Researcher: The target is a PepSY domain-containing protein from Ignavibacteria bacterium.

Target sequence: MNSFFATFVVALFLFHQPLNAHLSSGHFLTDSTQSHLTSSSDNEITEAISITSLALEGKIIKAEKKFAKERTFWEVEVISPTGSTVELQVSTEEDKILAIIAEEGPFDYELIVADALKKFSEVRAQAESVSASKVLKWKLVESKSGMQYHFWMFTKGGAAQLKIDAVTGERIMKKSAKKKK

Starting binder sequence: QKELSVEYIKKEFKNVKKQFKELKKNKDDDEDDDDIDFMLNTLLFMMKYYLQKFSDNKEELAKKLKKRLKKAKSDEQYMIYLLEVLDEYLKLQ

In silico complex, binder last:
């Protein structure tokens, strides 16, 4: 399995930016832990780990500062209790989670991001029911209209993405023709 | 596993290329970012699967992608370069 290429290709997707964001940081290093840095960096990484631990039960195996789209964030990798890897992108500046990404199952965990958000387990079940397909990849992201769950699956009609509003639990569809005559 | 044949993957690459061309003709800025995101996810996921299952030249393709994609300054250019490399690679297969 050539995981480093596949990981590299998938990682570029996580930023929604091509090379500029990926190159500008100089932090595209696979070095997992930085040894102790200044007290300022120690405070930031501790805060990123704290935010992550509140959201998802598991073992944190990596925390790496990234720079993309003129923003800094911490890329934190968590091993779930069942052994799957989940990535969180945490802004210590904004004190919030920017994204959660899971590339491979099992997806038998729960997320505690905010009281207002629908539970991941329920939204995933909804997505699988609506699509009649197994979820293969998912993420939770902040969009212009708020937090959304995005699910990918393979259906008979091809690769598909299902988007669900994380607050209401309603499926998000492309804009209907509200401009009809 | 048998659901993702080489033919299925190649068809999906072509579907994404068609969708991208149609996106460039239609100028709905509100939906463009989401559509580009979906197309990129689809291409990247299918490429990962293709490389794992069918490719004998994984490292060569990876180097070509990395070199070409370093030049991209926007998501649109990223899509163009990604599709160009895939077109080249699939013709060699």
């Amino acid at each position: 399995m050539n995981s480093f290429f596949a990981t590299f290709v998938v990682a570029l997707f996580l930023f929604h930016q091509p090379l500029n964001a990926h190159l500008s940081s100089g932090h595209f290093l696979t070095d997992s832990t930085q040894s102790h840095l200044t007290s300022s960096s120690d405070n930031e990484i501790t805060e990123a780990i704290s935010i992550t631990s509140l959201a998802l039960e598991g073992k944190i195996i990596k925390a790496e500062k990234k720079f993309a789209k003129e923003r800094t964030f911490w890329e934190v990798e968590v091993i779930s209790p069942t052994g799957s890897t989940v990535e969180l992108q945490v802004s210590t500046e904004e004190d919030k989670i920017l994204a959660i990404i899971a590339e491979e199952g099992p997806f038998d965990y729960e997320l505690i991001v905010a009281d207002a958000l629908k539970k991941f387990s329920e939204v995933r079940a909804q997505a699988e029911s609506v699509s009649a397909s197994k979820v293969l990849k998912w993420k939770l992201v902040e969009s212009k209209s708020g937090m959304q769950y995005h699910f990918w699956m393979f259906t008979k009609g091809g690769a598909a993405q299902l988007k669900i509003d994380a607050v209401t639990g309603e499926r998000i569809m492309k804009k209907s023709a509200k401009k009809k005559k | 596993q048998k659901e993702l044949s080489v033919e299925y993957i190649k068809k999906e690459f072509k579907n994404v290329k068609k969708q991208f061309k149609e996106l460039k003709k239609n100028k709905d800025d509100d939906e463009d970012d989401d559509d580009i995101d979906f197309m990129l996810n689809t291409l990247l996921f299918m490429m990962k699967y293709y490389l794992q299952k069918f490719s004998d030249n994984k490292e060569e393709l990876a180097k070509k992608l990395k070199k070409r994609l370093k030049k991209a300054k926007s998501d649109e250019q990223y899509m163009i370069y990604l599709l160009e490399v895939l077109d080249e690679y699939l013709k060699l297969q």

Modeller: All structures here are computed, and the binding outcomes are predictions drawn from them rather than measurements.

Researcher: In the first round, does N41L/L65N improve the binder's recognition of the target?

Modeller: No, predicted recognition worsens. Binder N41, in helix 2, hydrogen-bonds to target K137 and rests against W152, while L65 in helix 3 has no lasting contact. The variant cannot be placed on the target with confidence, so there are no new contacts to interpret. Leucine cannot make that hydrogen bond, and asparagine at 65 might unsettle the binder's fold, but either replacement could be responsible. The starting design remains the parent sequence, the best so far.

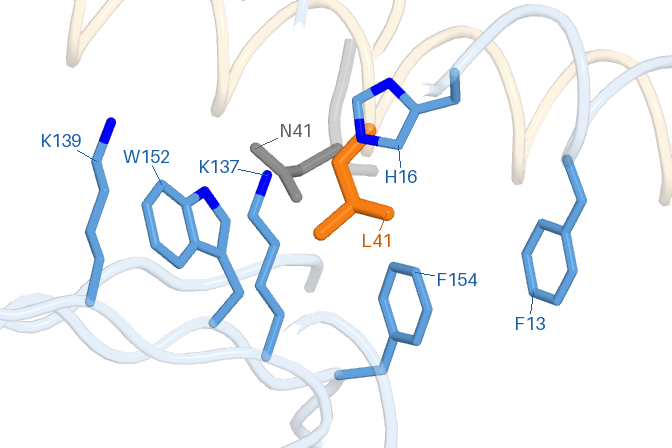
N41L near target K137 and W152, with the old side chain in gray, the new one in orange and target residues in blue. The close-ups each come from a single predicted structure, whose polar contacts are dashed; the description keeps to bonds found in a majority of the models.

Researcher: Does N41T/F45L improve binding?

Modeller: Yes, it is predicted to. Binder T41 keeps the hydrogen bond to target K137 and nestles against both K137 and W152. One turn along helix 2, L45 covers target L136 and F154, as the phenylalanine did. The binder repositions, and its Y8 gains a hydrogen bond to the backbone of target G158. The smaller side chains may let the helix sit more snugly, though neither can be credited alone. Both enter the parent sequence.

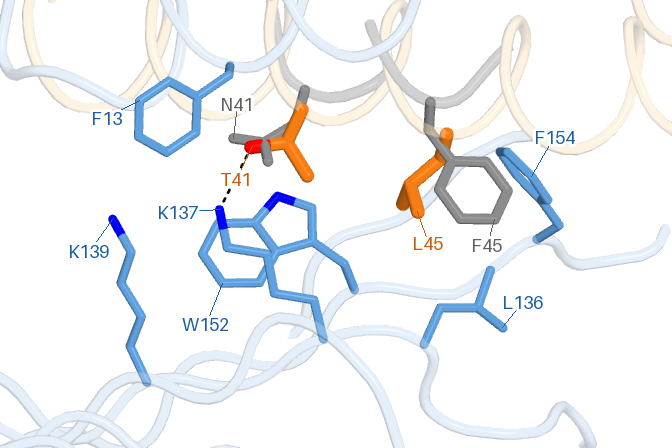
N41T/F45L among target L136, K137, W152 and F154.

Researcher: Does K58P weaken binding?

Modeller: No, predicted binding looks unaffected. In helix 3, binder K58 lies against target F4, whereas the proline meets F5 in an altered pose. Binder K48 also comes to rest against target E104. Proline is often tolerated near the start of a helix, and trading one phenylalanine contact for another seems an even exchange. The parent sequence stays as it is.

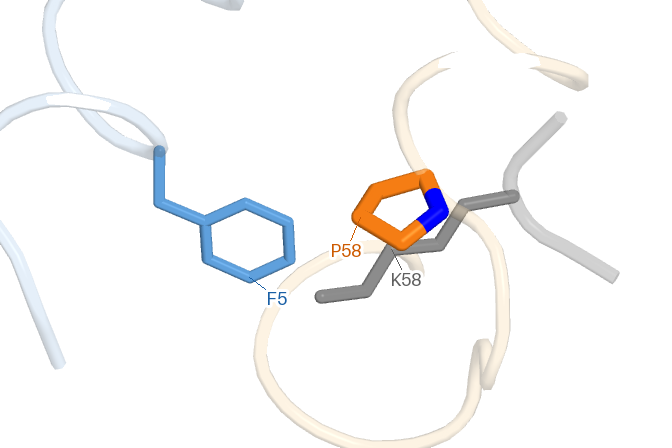
K58P near target F5, with the old binder overlaid on the new pose.

Researcher: Does L40T/A62L confer better recognition?

Modeller: No, the modelled recognition is about the same. Binder position 40 makes no stable contact as either leucine or threonine. In helix 3, A62 touches target F8, while L62 meets F15 as the binder moves. The larger side chain seems simply to change hydrophobic partners. Neither replacement is kept.

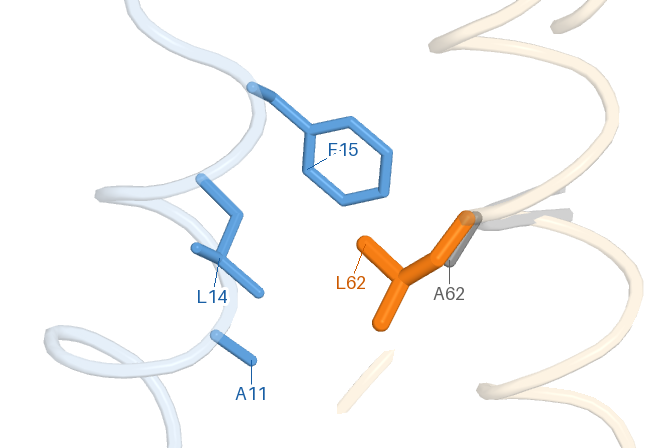
A62L near target A11, L14 and F15, with the old binder overlaid on the new pose.

Researcher: Does E12M improve binding?

Modeller: No, it makes predicted binding worse. Binder E12, in helix 1, sits against target G158 and hydrogen-bonds to the backbone of A159. Methionine touches both and reaches F154, but that hydrogen bond disappears. The pose changes, and binder Y8 loses its hold on target G158, hydrogen bond included. The exposed backbone here probably needs a polar partner more than extra hydrophobic contact. E12 stays.

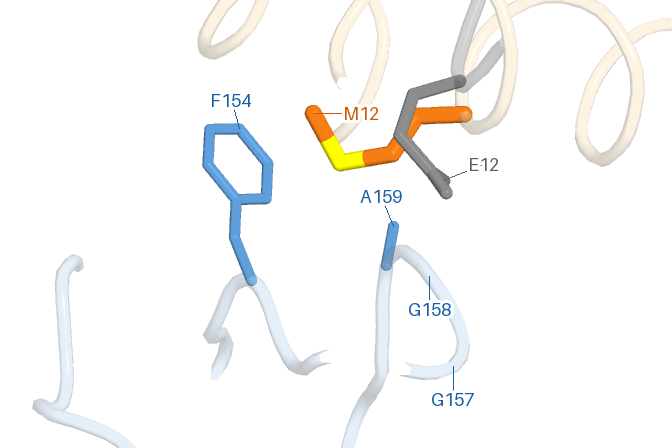
E12M beside target F154, G158 and A159.

Researcher: Does L61E weaken binding?

Modeller: No, it is predicted to strengthen it. Binder L61 in helix 3 only grazes target F8, and the glutamate has no persistent contact. The binder settles differently, with its K48 now against target E104. Removing an underused hydrophobic side chain might favor this placement, but the contacts do not really explain the gain. L61E joins the parent sequence.

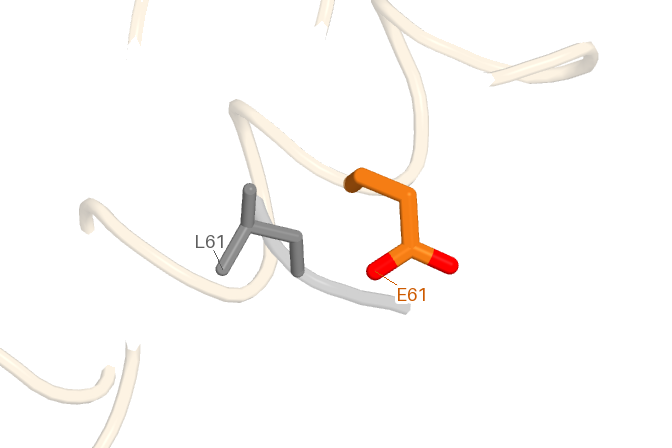
L61E, with the old binder overlaid on the new pose and no target residue close enough to draw.

Researcher: Is recognition improved by D33L/Q52D?

Modeller: No, it appears unaffected in the prediction. Both positions are in the binder's helix 2. Position 33 holds no contact before or after, and the faint touch between Q52 and target E104 vanishes with aspartate. The pose moves, but there seems to be little to lose at either position. The parent sequence is unchanged.

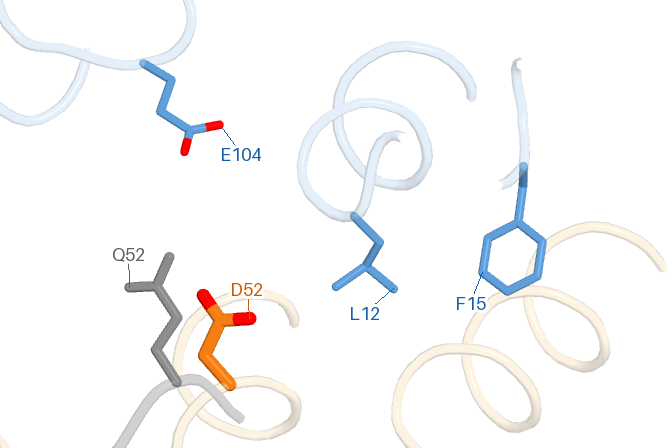
Q52D near target L12, F15 and E104.

Researcher: Does N15R/L92K improve binding?

Modeller: Yes, according to the prediction. Binder N15 in helix 1 has no regular partner, but arginine reaches the backbone of target A159 and hydrogen-bonds to it in an adjusted pose. Its long side chain is well suited to finding backbone carbonyls. Position 92 in helix 4 stays out of contact. The new bond is a plausible cause, though a contribution from the lysine cannot be excluded. Both are carried forward.

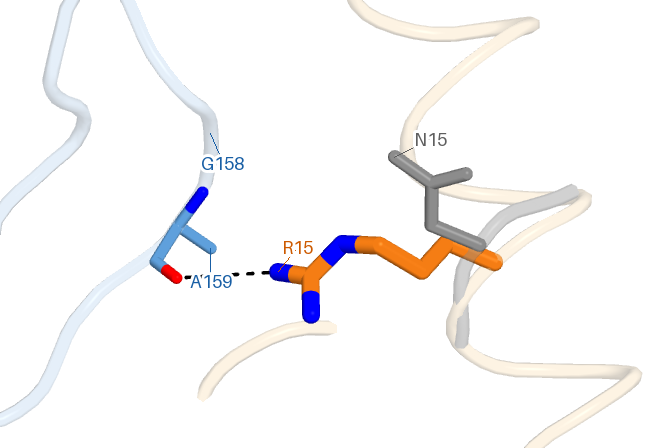
N15R beside target G158 and A159.

Researcher: Does T41W/L69F weaken binding?

Modeller: Yes, the prediction says it does. Binder W41 touches target L136, W152 and M153 but gives up threonine's hydrogen bond and contact with K137. In helix 3, L69 brushes target L12 and F15, whereas F69 leans on V9. As the binder shifts, its D34 hydrogen-bonds to target Q161 and its Y49 meets F154, but its K48 loses both the salt bridge and the close contact with E104. The added bulk may push helix 2 out of place. Both replacements are dropped.

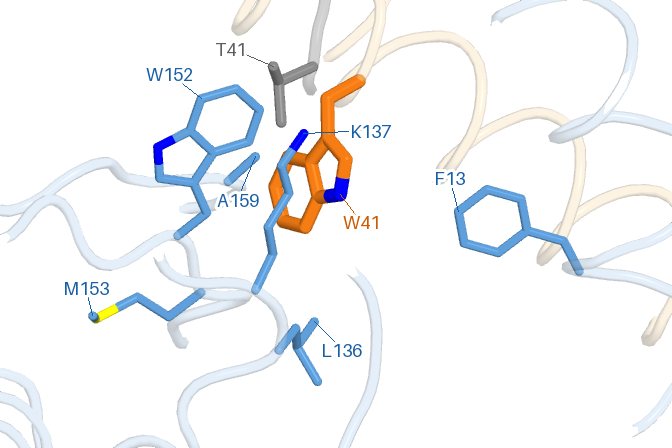
T41W among target L136, K137, W152 and M153.

Researcher: Does L44I give better recognition?

Modeller: No, computed recognition is essentially unchanged. In this parent sequence, binder L44 in helix 2 has no consistent contact. Isoleucine picks up target L12 as the pose adjusts, but exchanging such similar hydrophobic side chains seems to matter little. L44 stays.

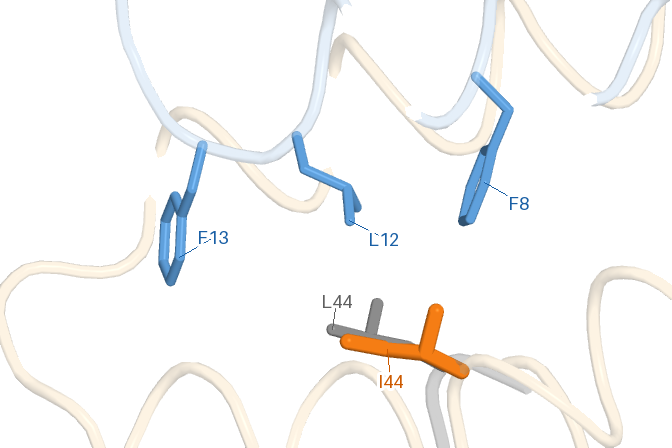
L44I near target F8, L12 and F13.

Researcher: Does D37E/M46L improve binding?

Modeller: Yes, the modelled binding improves. Both sit in the binder's helix 2. D37 forms a salt bridge with target K139, and E37 preserves it while also lying against F5 and W152 in a shifted pose. Glutamate's extra methylene plausibly lets it meet those rings without surrendering the charge pair. L46 covers target F154, as methionine did. Their effects are not separated, and both enter the parent sequence.

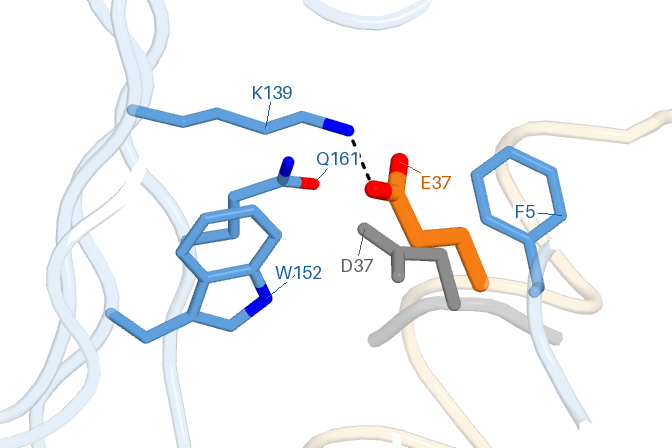
D37E among target F5, K139 and W152.

Researcher: Does D34Q/F38W weaken binding?

Modeller: Yes, weaker binding is predicted. In helix 2, binder D34's salt bridge with target K163 becomes a hydrogen bond from neutral glutamine. Binder F38 spans target A159, A160 and Q161, but tryptophan retains only Q161. With the binder displaced, its Y8 bonds to the backbone of target A159 and its L45 reaches W152. However, binder E37 leaves target F5 and W152, and binder T42 leaves A159. The lost charge, a poorly fitting ring or both may be to blame. Neither replacement is kept.

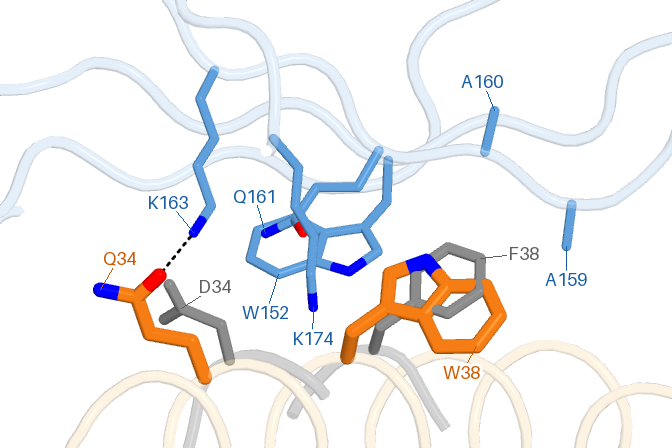
D34Q/F38W beside target A159, A160, Q161 and K163.

Researcher: Does D34Y/T41A improve recognition?

Modeller: No, recognition is expected to worsen. Binder Y34 loses the salt bridge to target K163 and only skims K174. Binder A41 keeps target W152 but lets go of K137. In the new pose, binder F38 gains target W152, while binder E37 loses F5. This again suggests value in an acid at 34 and threonine at 41, although the pairing prevents apportioning the loss. The parent sequence stands.

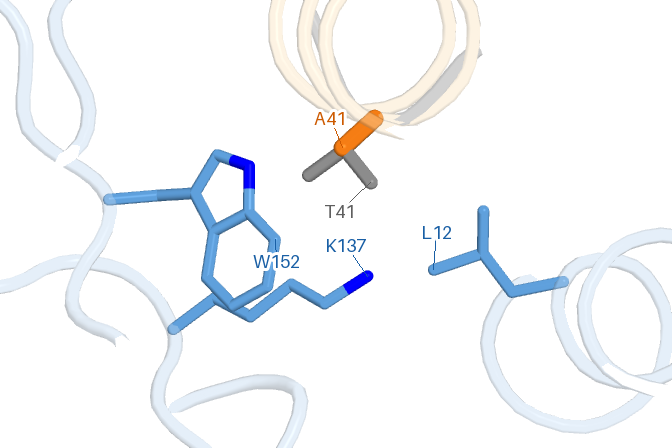
T41A near target K137 and W152, with the old binder overlaid on the new pose.

Researcher: Does F38Q/D75T improve binding?

Modeller: No, the computed binding is worse. Binder Q38 makes only glancing contact with target W152 and Q161, in place of phenylalanine's coverage of A159 through Q161. In helix 4, T75 loses the hydrogen bond D75 makes to target S3. The binder moves, its Y8 gaining a bond to the backbone of target A159 and its E37 losing F5. Phenylalanine's flat ring probably fits this strand better than glutamine or tryptophan, though neither alternative appears alone. F38 and D75 stay.

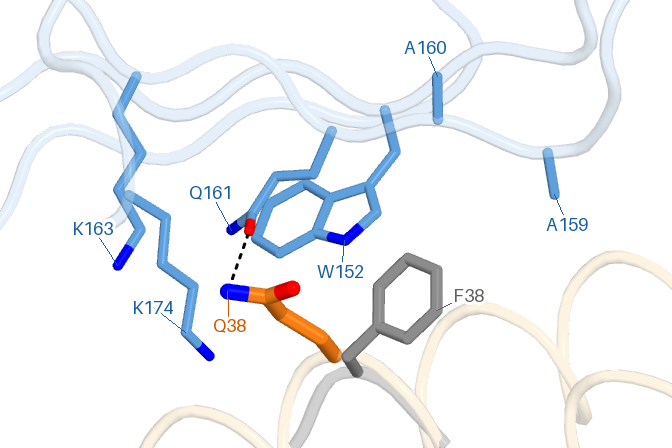
F38Q near target W152, A159, A160 and Q161.

Researcher: Does K48R weaken binding?

Modeller: No, binding looks much the same in the prediction. Binder K48 in helix 2 hydrogen-bonds to the backbone of target E103. Arginine keeps that bond, adds one to the backbone of L136, and lies against E104 in a salt bridge. But the pose changes and binder E37 loses target F5, which may offset those gains. The parent sequence keeps its lysine.

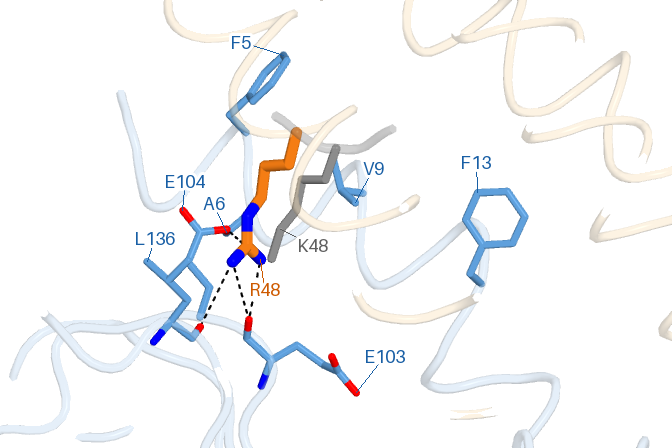
K48R beside target E103, E104 and L136.

Researcher: Does K48R/Y78R confer improved recognition?

Modeller: Yes, predicted recognition improves. Binder R48 again engages target E103, E104 and L136, and now touches F15 too. This time the pose holds, binder E37 keeps target F5, and binder Q52 gains a hydrogen bond to E104. In helix 4, Y78 only just reaches target V9 and V10, and R78 has no lasting contact. Since K48R alone is neutral, the gain appears to need Y78R, by itself or in combination, though its contacts do not show why. Both join the parent sequence.

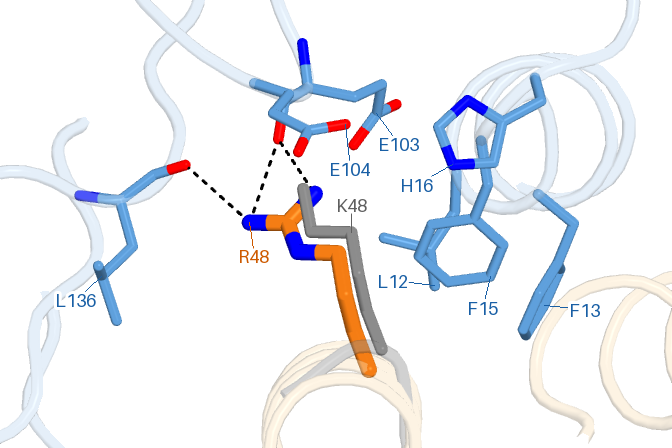
K48R beside target F15, E103, E104 and L136.

Researcher: Does L44I/L65V improve binding?

Modeller: No, it is predicted to be roughly neutral. Binder L44 now rests on target F13, a contact isoleucine loses, while position 65 remains out of contact. As the binder moves, its Q1 meets target K134, its F38 meets W152 and its T41 hydrogen-bonds to K137. Meanwhile, binder E37 and L40 leave target F5, and binder Q52 loses its bond to E104. These changes seem to cancel, and neither replacement is kept.

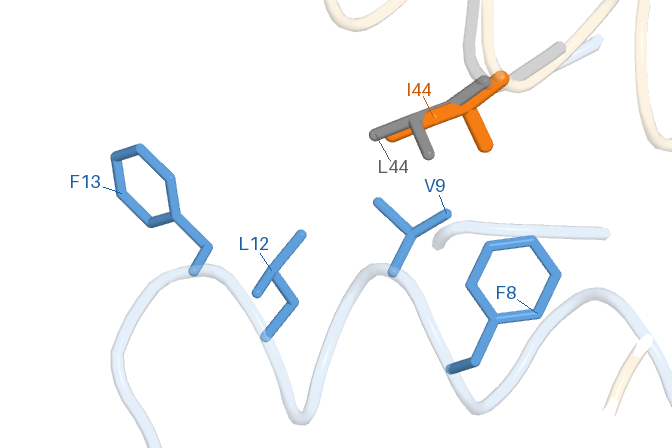
L44I near target F8, V9, L12 and F13.

Researcher: Which design is best overall?

Modeller: The one carrying N15R/D37E/N41T/F45L/M46L/K48R/L61E/Y78R/L92K. It is predicted to bind far better than the starting design, with a confidently modelled interface.

Final binder sequence: QKELSVEYIKKEFKRVKKQFKELKKNKDDDEDDDDIEFMLTTLLLLMRYYLQKFSDNKEEEAKKLKKRLKKAKSDEQRMIYLLEVLDEYLKKQ

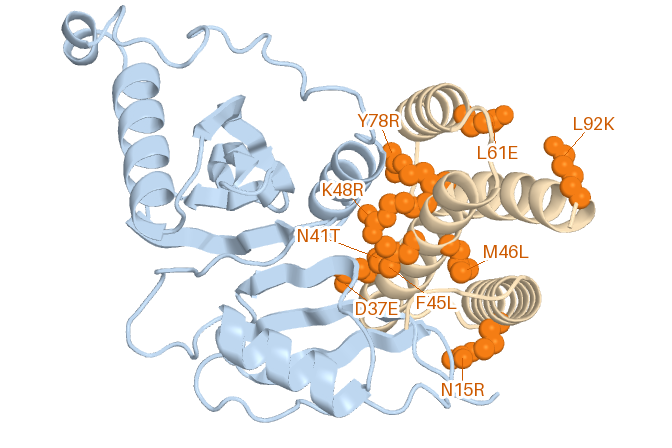
The final complex, with the target in pale blue, the binder in pale orange and side chains that differ from the start as orange spheres.

Researcher: What does this target want from a binder?

Modeller: The predictions favor an interface carried by the binder's helix 2, with a hydrophobic middle and charged ends. In the middle, that means phenylalanine at 38 over target A159 through Q161, a small threonine at 41 against K137 and W152, and leucines at 45 and 46 around F154. At one end, acids at 34, 35 and 37 pair with target K163, K174 and K139. At the other, arginine at 48 engages target E104 and nearby backbone, and is favored alongside Y78R.

Helix 1 supplies hydrogen bonds from binder Y8, E12 and R15 to the target's backbone between T155 and A159. Binder position 44 accepts leucine or isoleucine, and charged residues are accommodated at the peripheral positions 61, 78 and 92.

The predictions argue against methionine at binder position 12. Less certainly, because those replacements come in pairs, they disfavor removing the charge at 34, tryptophan or glutamine at 38, and leucine, tryptophan or alanine at 41. They favor added contacts mainly when the existing salt bridges and backbone hydrogen bonds survive.